Biochemist: The target is a response regulator from Myxococcota, possibly just one domain of it: MTRLLLVEDYPPLATVVAIALRRGTGHEVVRVGSVSRAEAALAERGVFDVAVLDIDLPDGSGVDLARRLIERGQVSACVFFTASRDEAERAAARQVGPVVDKLATMDELVQVVLTHLGASAEHAPKLREALRSAQGSDGDLTSGSGTRPRVR

The starting design is a 92-residue minibinder: KKLKFFDEFKDFEFKLEIDKEDGSLVFFTNDDDPVFVVFKPDKDDKNNYTVSVFSNSGGGSYSKPTSTGDARYDKEKNEFTADDGDAFYIYN

Modelled complex:
Amino acid sequence: MTRLLLVEDYPPLATVVAIALRRGTGHEVVRVGSVSRAEAALAERGVFDVAVLDIDLPDGSGVDLARRLIERGQVSACVFFTASRDEAERAAARQVGPVVDKLATMDELVQVVLTHLGASAEHAPKLREALRSAQGSDGDLTSGSGTRPRVR
Amino acid sequence: KKLKFFDEFKDFEFKLEIDKEDGSLVFFTNDDDPVFVVFKPDKDDKNNYTVSVFSNSGGGSYSKPTSTGDARYDKEKNEFTADDGDAFYIYN
């Protein structure tokens, strides 16, 4: 069973990202708020296909955690979702997996995760159907120009 | 569902999910770049919520909420009232 691990220490954001990932990928998301909780989740629940991690975690570096998870075969890939401005840490993260800035859209994060889940042509119809049913649109699902909420 | 918590969101259509892990109420728009409004229940007072708004427009980012506040649930009115006097209620 495909599962995502989300490592994010700010609970309201973790909730938001988990919902976006579940709706965008169709897969369950396990959330943890620290390095130690991430390692406990892997001990309790086995392996995950992709981990989505912040670089700055309360008890350590998300980059160091991601390296350990990949080296131990506990995840197949890591994607970083971070606002860290430490360029050395960001560069180190890019050696492990893609870095998505928290300034990016939620759809950008979801698309990067889908790429690393091994999303193929066989999965694209399911994603398109999920997006269509949620939106009720007959339009092109790849268009980012759709209606969006106004914030003023 | 509609929110009147913040004046800028009064005409938005929101979906609602309840987070099974902590009981948060999560309102979000159904598009590629959603606005999220999260009512996280306080551990020490179950009628109080911390409200966080996440939007990638209007100068916001997902690194921090574009707005935060506290709200109290009024069971008799089926409404949330913010500390600054703004009200939130859910339309059916």
């Amino acid at each position: 069973m495909t599962r995502l691990l989300l490592v994010e220490d700010y609970p309201p954001l973790a909730t938001v990202v988990a919902i976006a990932l579940r709706r965008g990928t169709g897969h369950e998301v396990v959330r943890v708020g620290s390095v130690s909780r991430a390692e406990a989740a892997l001990a309790e629940r086995g392996v995950f296909d992709v981990a989505v991690l912040d670089i700055d975690l309360p008890d350590g570096s998300g980059v160091d955690l991601a390296r350990r998870l990949i080296e131990r075969g506990q995840v197949s890939a890591c994607v970083f979702f971070t606002a860290s401005r430490d360029e050395a840490e960001r560069a180190a993260a890019r050696q492990v997996g893609p870095v998505v800035d928290k300034l990016a859209t939620m759809d950008e994060l979801v698309q990067v995760v889908l790429t690393h889940l091994g999303a193929s042509a066989e999965h694209a119809p399911k994603l398109r159907e999920a997006l269509r049913s949620a939106q009720g649109s007959d339009g092109d699902l790849t268009s980012g120009s759709g209606t969006r909420p106004r914030v003023r | 569902k509609k929110l009147k918590f913040f004046d800028e969101f009064k005409d938005f259509e929101f979906k609602l999910e309840i987070d099974k892990e902590d009981g948060s109420l999560v309102f979000f728009t159904n598009d590629d770049d959603p606005v999220f409004v999260v009512f996280k229940p306080d551990k020490d007072d179950k009628n109080n919520y911390t409200v966080s708004v996440f939007s990638n427009s209007g100068g916001g980012s997902y690194s921090k909420p574009t707005s935060t506040g506290d709200a109290r649930y009024d069971k008799e009115k089926n409404e949330f009232t913010a500390d600054d006097g703004d009200a939130f209620y859910i339309y059916n």

How does it sit?

Structural biologist: Its strands lie across a helical face of the target. Binder F54 rests against target Y10, P12, L13 and V16, while binder F36 also meets V16. Binder E17 forms a salt bridge with target R22, and binder D19 and E21 pair with target R31. Two binder loop residues make backbone hydrogen bonds, D32 with target D107 and Y62 with target K102. All the structures and binding effects here are computed, and none has been checked by experiment.

Biochemist: With that design as the template, what do D33L in a loop and F54V on strand 5 do?

Structural biologist: They bring a predicted loss. D33 touched target T105 and paired with R148; leucine does neither. Valine at 54 keeps target P12 and V16 but no longer reaches Y10 or L13, and the binder shifts. Either change could be responsible.

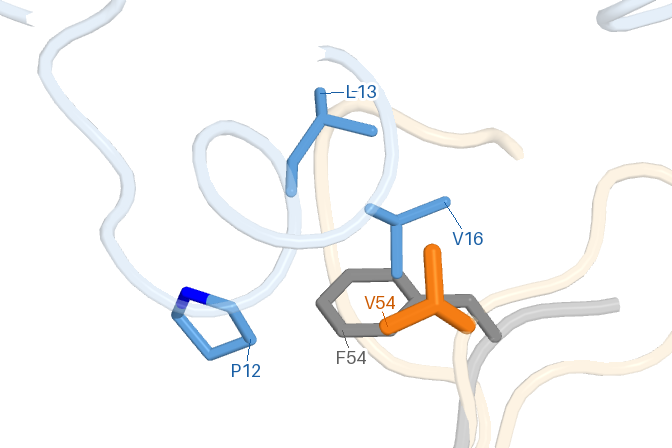
F54V near target P12, L13 and V16, with the old binder overlaid on the new pose, the old side chain gray, the new one orange and target residues blue. The close-ups each come from a single predicted structure, whose polar contacts are dashed; the description keeps to bonds found in a majority of the models.

Biochemist: What about E17D on strand 2 with S52L on strand 5?

Structural biologist: Predicted binding holds level. The shorter acid still touches target I19 and pairs with R22. Leucine leans on target P12, which serine only grazed, but the combination offers no advantage, so the template stays.

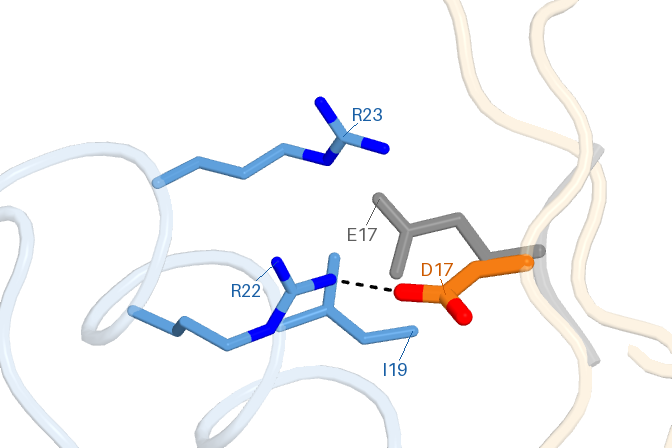
E17D beside target I19, R22 and R23.

Biochemist: And the loop change S63G?

Structural biologist: It makes no real difference to the prediction. Serine rested against target K102, whereas glycine only brushes K102 and L13, and the binder moves somewhat. The serine side chain seems to contribute little.

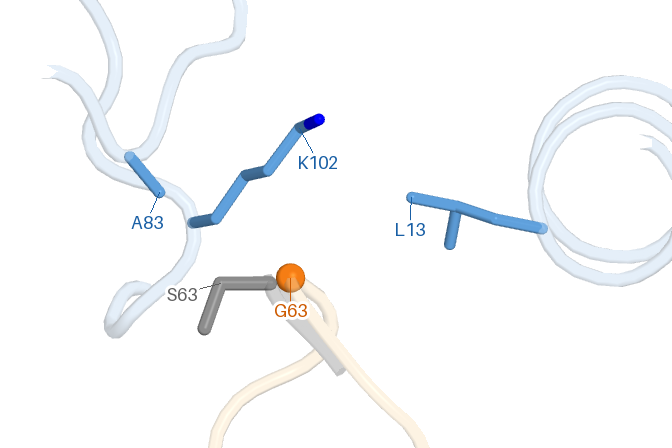
S63G with target L13, A83 and K102.

Biochemist: How do F12V and D32W, both in loops, fare?

Structural biologist: The pair is a predicted loss. Valine gives up the contact F12 made with target R150. Tryptophan still touches target D107 and removes an awkward meeting of two acids, but the backbone hydrogen bond there disappears. The lost contacts may outweigh that relief, though the two changes cannot be separated.

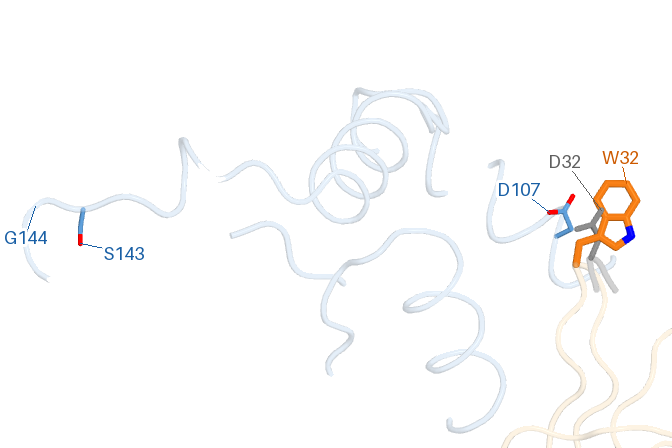
D32W with target D107, S143 and G144.

Biochemist: What happens with F54M alone?

Structural biologist: A loss is predicted. Methionine keeps target P12 and L13 but lets go of Y10 and V16. It is still hydrophobic, so I infer that in this pose a broad, flat ring covers the patch better than a flexible chain.

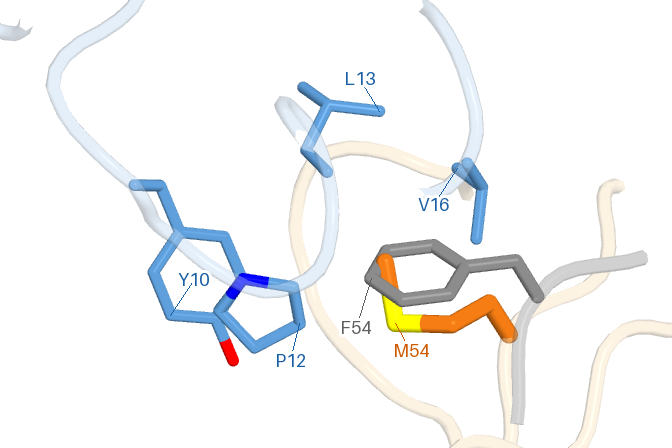
F54M against target Y10, P12, L13 and V16.

Biochemist: Suppose a loop gains an acid, with S61D?

Structural biologist: The computed result is much the same. Aspartate lies against target L103 just as serine did, forming no salt bridge. Elsewhere, binder N30 loses its hydrogen bond to target R23, without an evident net cost.

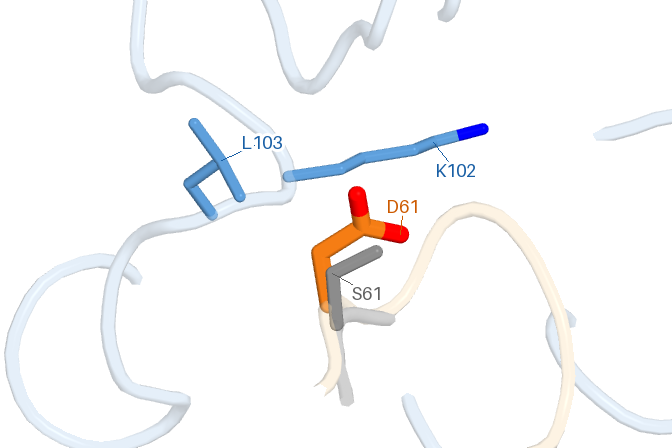
S61D near target K102 and L103.

Biochemist: What does F36V do on strand 4?

Structural biologist: It causes a large predicted loss. F36 lay against target V16, and with valine the complex cannot be modeled reliably. The smaller side chain may leave a gap at the hydrophobic center of the interface, but I have no trustworthy new contacts to confirm that.

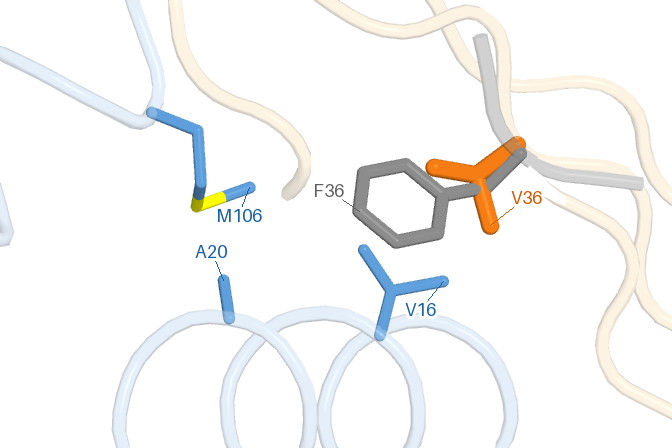
F36V overlaid on the earlier design's pose, with target V16, A20 and M106.

Biochemist: And S57E, in a loop?

Structural biologist: Neither gain nor loss is predicted. The binder adjusts its position, but glutamate, like serine, finds no lasting partner on the target. An added charge probably offers little unless it can pair with something.

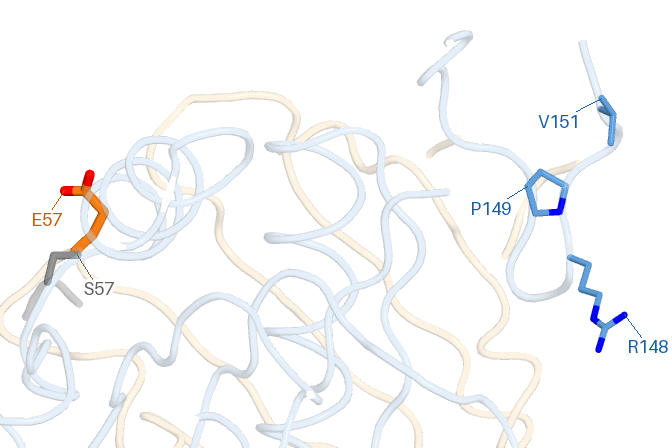
S57E with target R148, P149 and V151.

Biochemist: How about S52K?

Structural biologist: That comes out as a predicted loss. Lysine reaches target P12, where serine only skimmed Y10 and P12, and the binder is displaced. A long, charged side chain may suit this nonpolar surface poorly, even though it makes more contact.

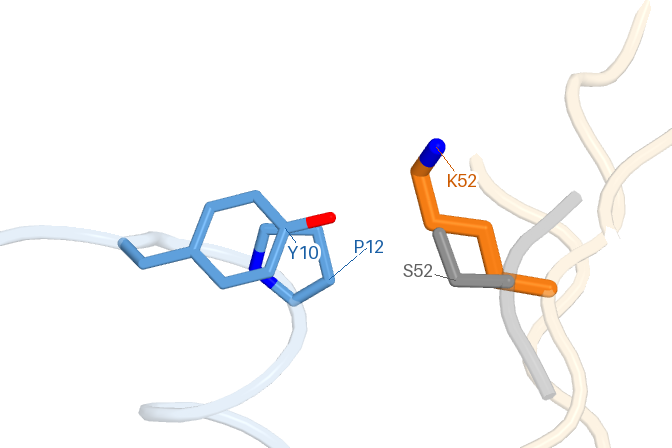
S52K beside target Y10 and P12.

Biochemist: What comes of the loop changes T29V and S57Y?

Structural biologist: The predicted loss is large. Neither original residue had a consistent contact with the target, and the variant has no dependable docked structure. The contacts do not explain this, and I cannot single out either change.

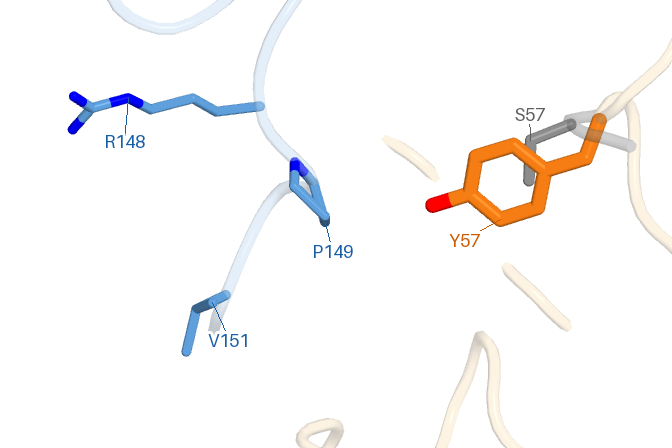
S57Y with target R148, P149 and V151.

Biochemist: What if V26R on strand 3 is combined with F54K?

Structural biologist: Predicted binding is about unchanged. V26 touched target I19 and F54 covered the patch around P12, yet neither new residue engages the target, and the binder docks differently. This looks like an alternative arrangement, so it does not show that the original interface tolerates these charges. The template is retained.

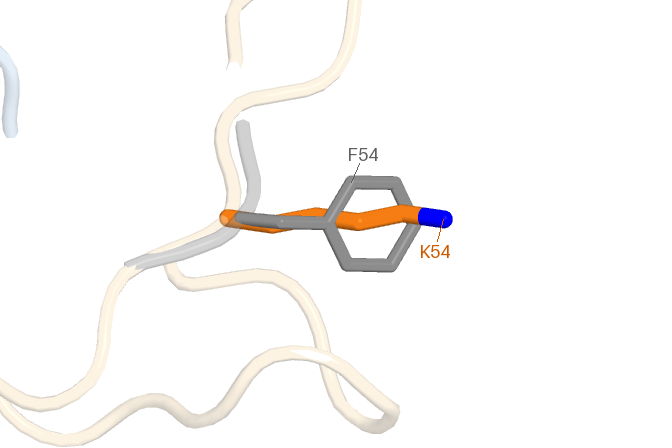
F54K with the old binder overlaid on the new pose and no target residue near enough to draw.

Biochemist: Does the loop change S55A matter?

Structural biologist: The prediction hardly moves. Neither serine nor alanine holds a contact with the target, so the hydroxyl appears dispensable. Binder D32 also stops pressing against target D107.

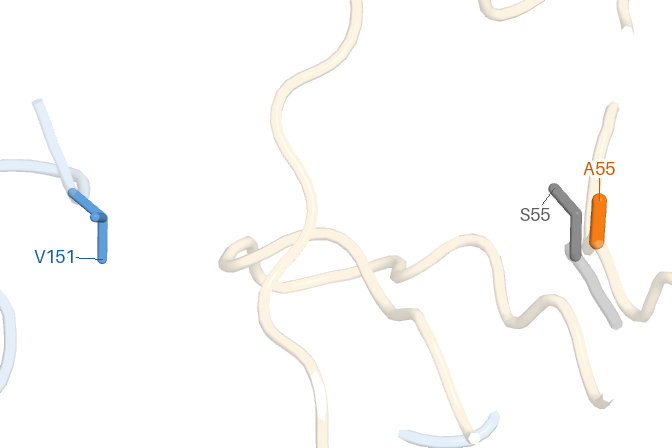
S55A with target V151.

Biochemist: And V38W on strand 4 with P65W in a loop?

Structural biologist: Together they give a large predicted loss. V38 lightly touched target P12 and V16, and P65 sat against Y10. With both tryptophans, no credible placement emerges. The big rings might crowd that patch, or removing proline might disturb the loop.

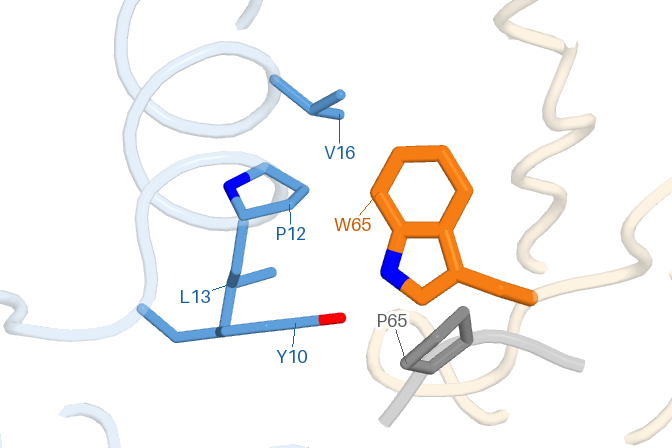
P65W near target Y10, P12, L13 and V16.

Biochemist: What is the effect of K40I on strand 4?

Structural biologist: A large predicted gain, and this variant becomes the template. Lysine only grazed target P11, whereas isoleucine settles against P12, with the binder in a different pose. Proline rings offer a nonpolar surface, which plausibly suits a compact hydrophobic side chain better than a charged one. Isoleucine also favors strands. Some of the benefit may come from the repositioning as a whole.

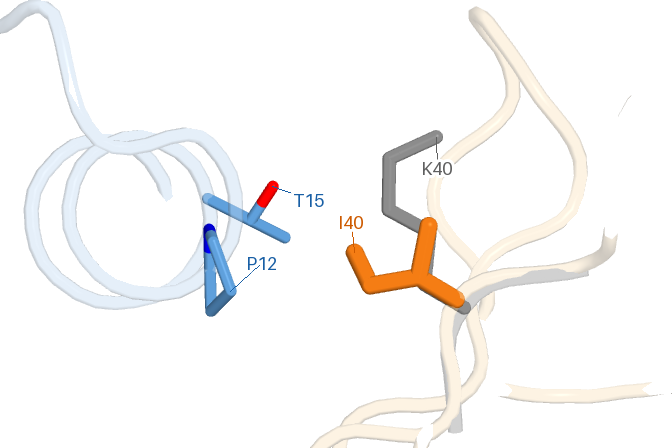
K40I with target P12 and T15, the old binder overlaid on the new pose.

Biochemist: On that template, what about S52T with S67Y on strand 6?

Structural biologist: There is a predicted gain, so both are carried forward in the template. Threonine keeps the contact serine now has with target P12, while position 67 stays off the target before and after. Binder I40 adds contact with target P11, binder K15 with target R132, and binder E21 with target R31, although binder N56 loses a hydrogen bond to the backbone of target L103. Both new residues suit strands and might steady the sheet, but neither can be credited alone.

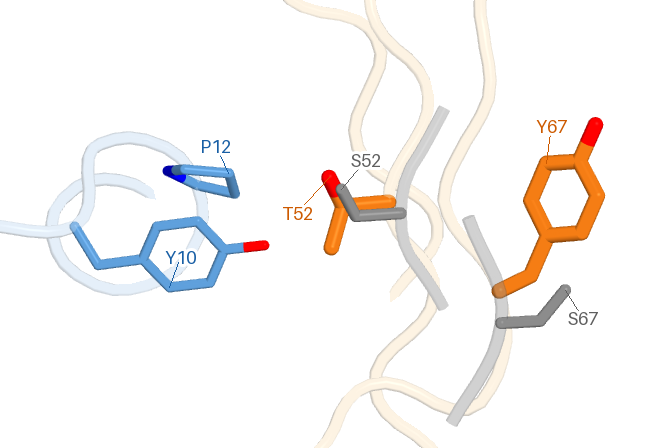
S52T and S67Y, with target Y10 and P12.

Biochemist: How does F54L do?

Structural biologist: Here the prediction is a loss. Leucine retains target P12, L13 and V16 but misses Y10. The binder shifts, and among other adjustments its S61 and Y62 lose contact with target L103 and L13, respectively. Valine and methionine also missed Y10, suggesting that the ring's reach matters when this position faces the patch.

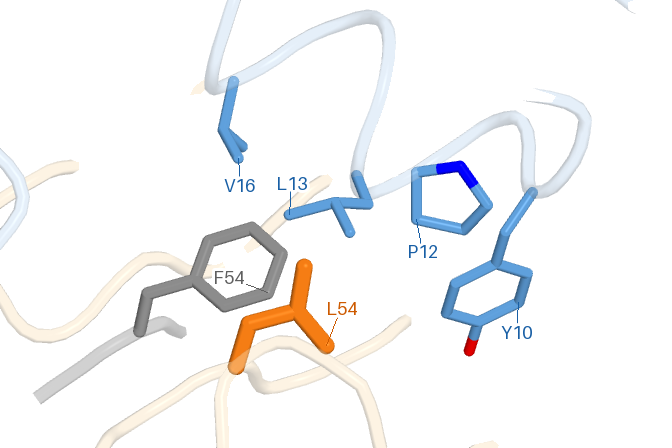
F54L against target Y10, P12, L13 and V16.

Biochemist: And L16A on strand 2 with Y91S on strand 8?

Structural biologist: These produce a predicted loss. Binder L16 lay against target L141, a contact alanine fails to keep; position 91 has no regular partner either way. As the binder moves, its F28 leaves target L131, and its K15 leaves target R132 and approaches the similarly charged R23. Lost hydrophobic contact is a plausible cause, but Y91S could also affect the fold.

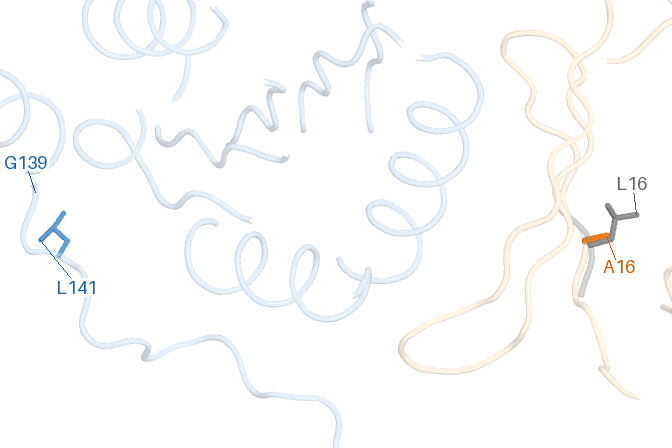
L16A near target G139 and L141.

Biochemist: What about S24A on strand 3?

Structural biologist: It is neutral in the predictions. Serine and alanine both just skim target T15. Binder D22 picks up a hydrogen bond to that threonine with no clear benefit, and the template stands.

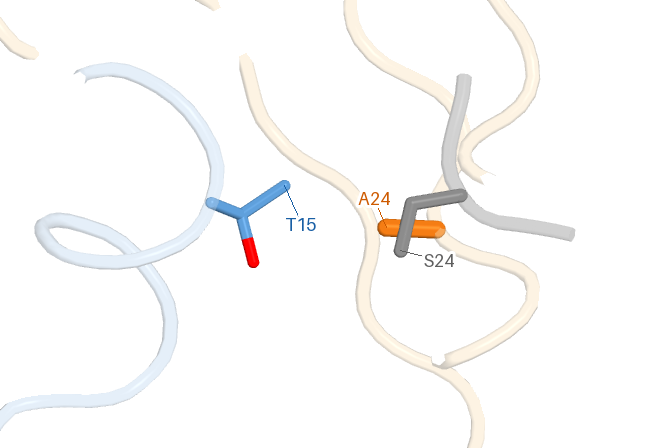
S24A beside target T15.

Biochemist: Which design is best overall?

Structural biologist: The one carrying K40I, S52T and S67Y, a large predicted gain over the start with a confidently modeled interface: KKLKFFDEFKDFEFKLEIDKEDGSLVFFTNDDDPVFVVFIPDKDDKNNYTVTVFSNSGGGSYSKPTYTGDARYDKEKNEFTADDGDAFYIYN

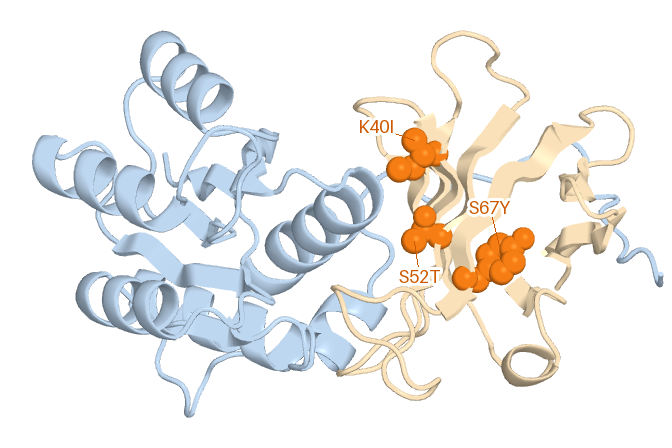
The whole final complex, with the target pale blue, the binder pale orange and side chains that differ from the start as orange spheres.

Biochemist: So what does this target want from a binder?

Structural biologist: The predictions favor close hydrophobic coverage of target Y10, P11, P12, L13 and V16. That means phenylalanine at binder positions 36 and 54, isoleucine at 40 and a small, uncharged residue such as threonine at 52, whose benefit appears only alongside Y67. Binder L16, V26 and F28 extend the nonpolar contact to target L141, I19 and L131.

Around that center, the modeled interface uses acids at binder 17, 19 and 21 to meet target R22, R23 and R31. Backbone hydrogen bonds join binder I18, D32 and Y62 to target S137, D107 and K102, respectively. These are features of the model whose individual worth is not established.

The predictions argue against smaller or nonaromatic replacements at 36 and 54 in this arrangement, lysine at 40 or 52, and paired tryptophans at 38 and 65. They favor a side chain whose shape and polarity fit the surface it faces, since simply touching more of the target does not ensure a predicted gain.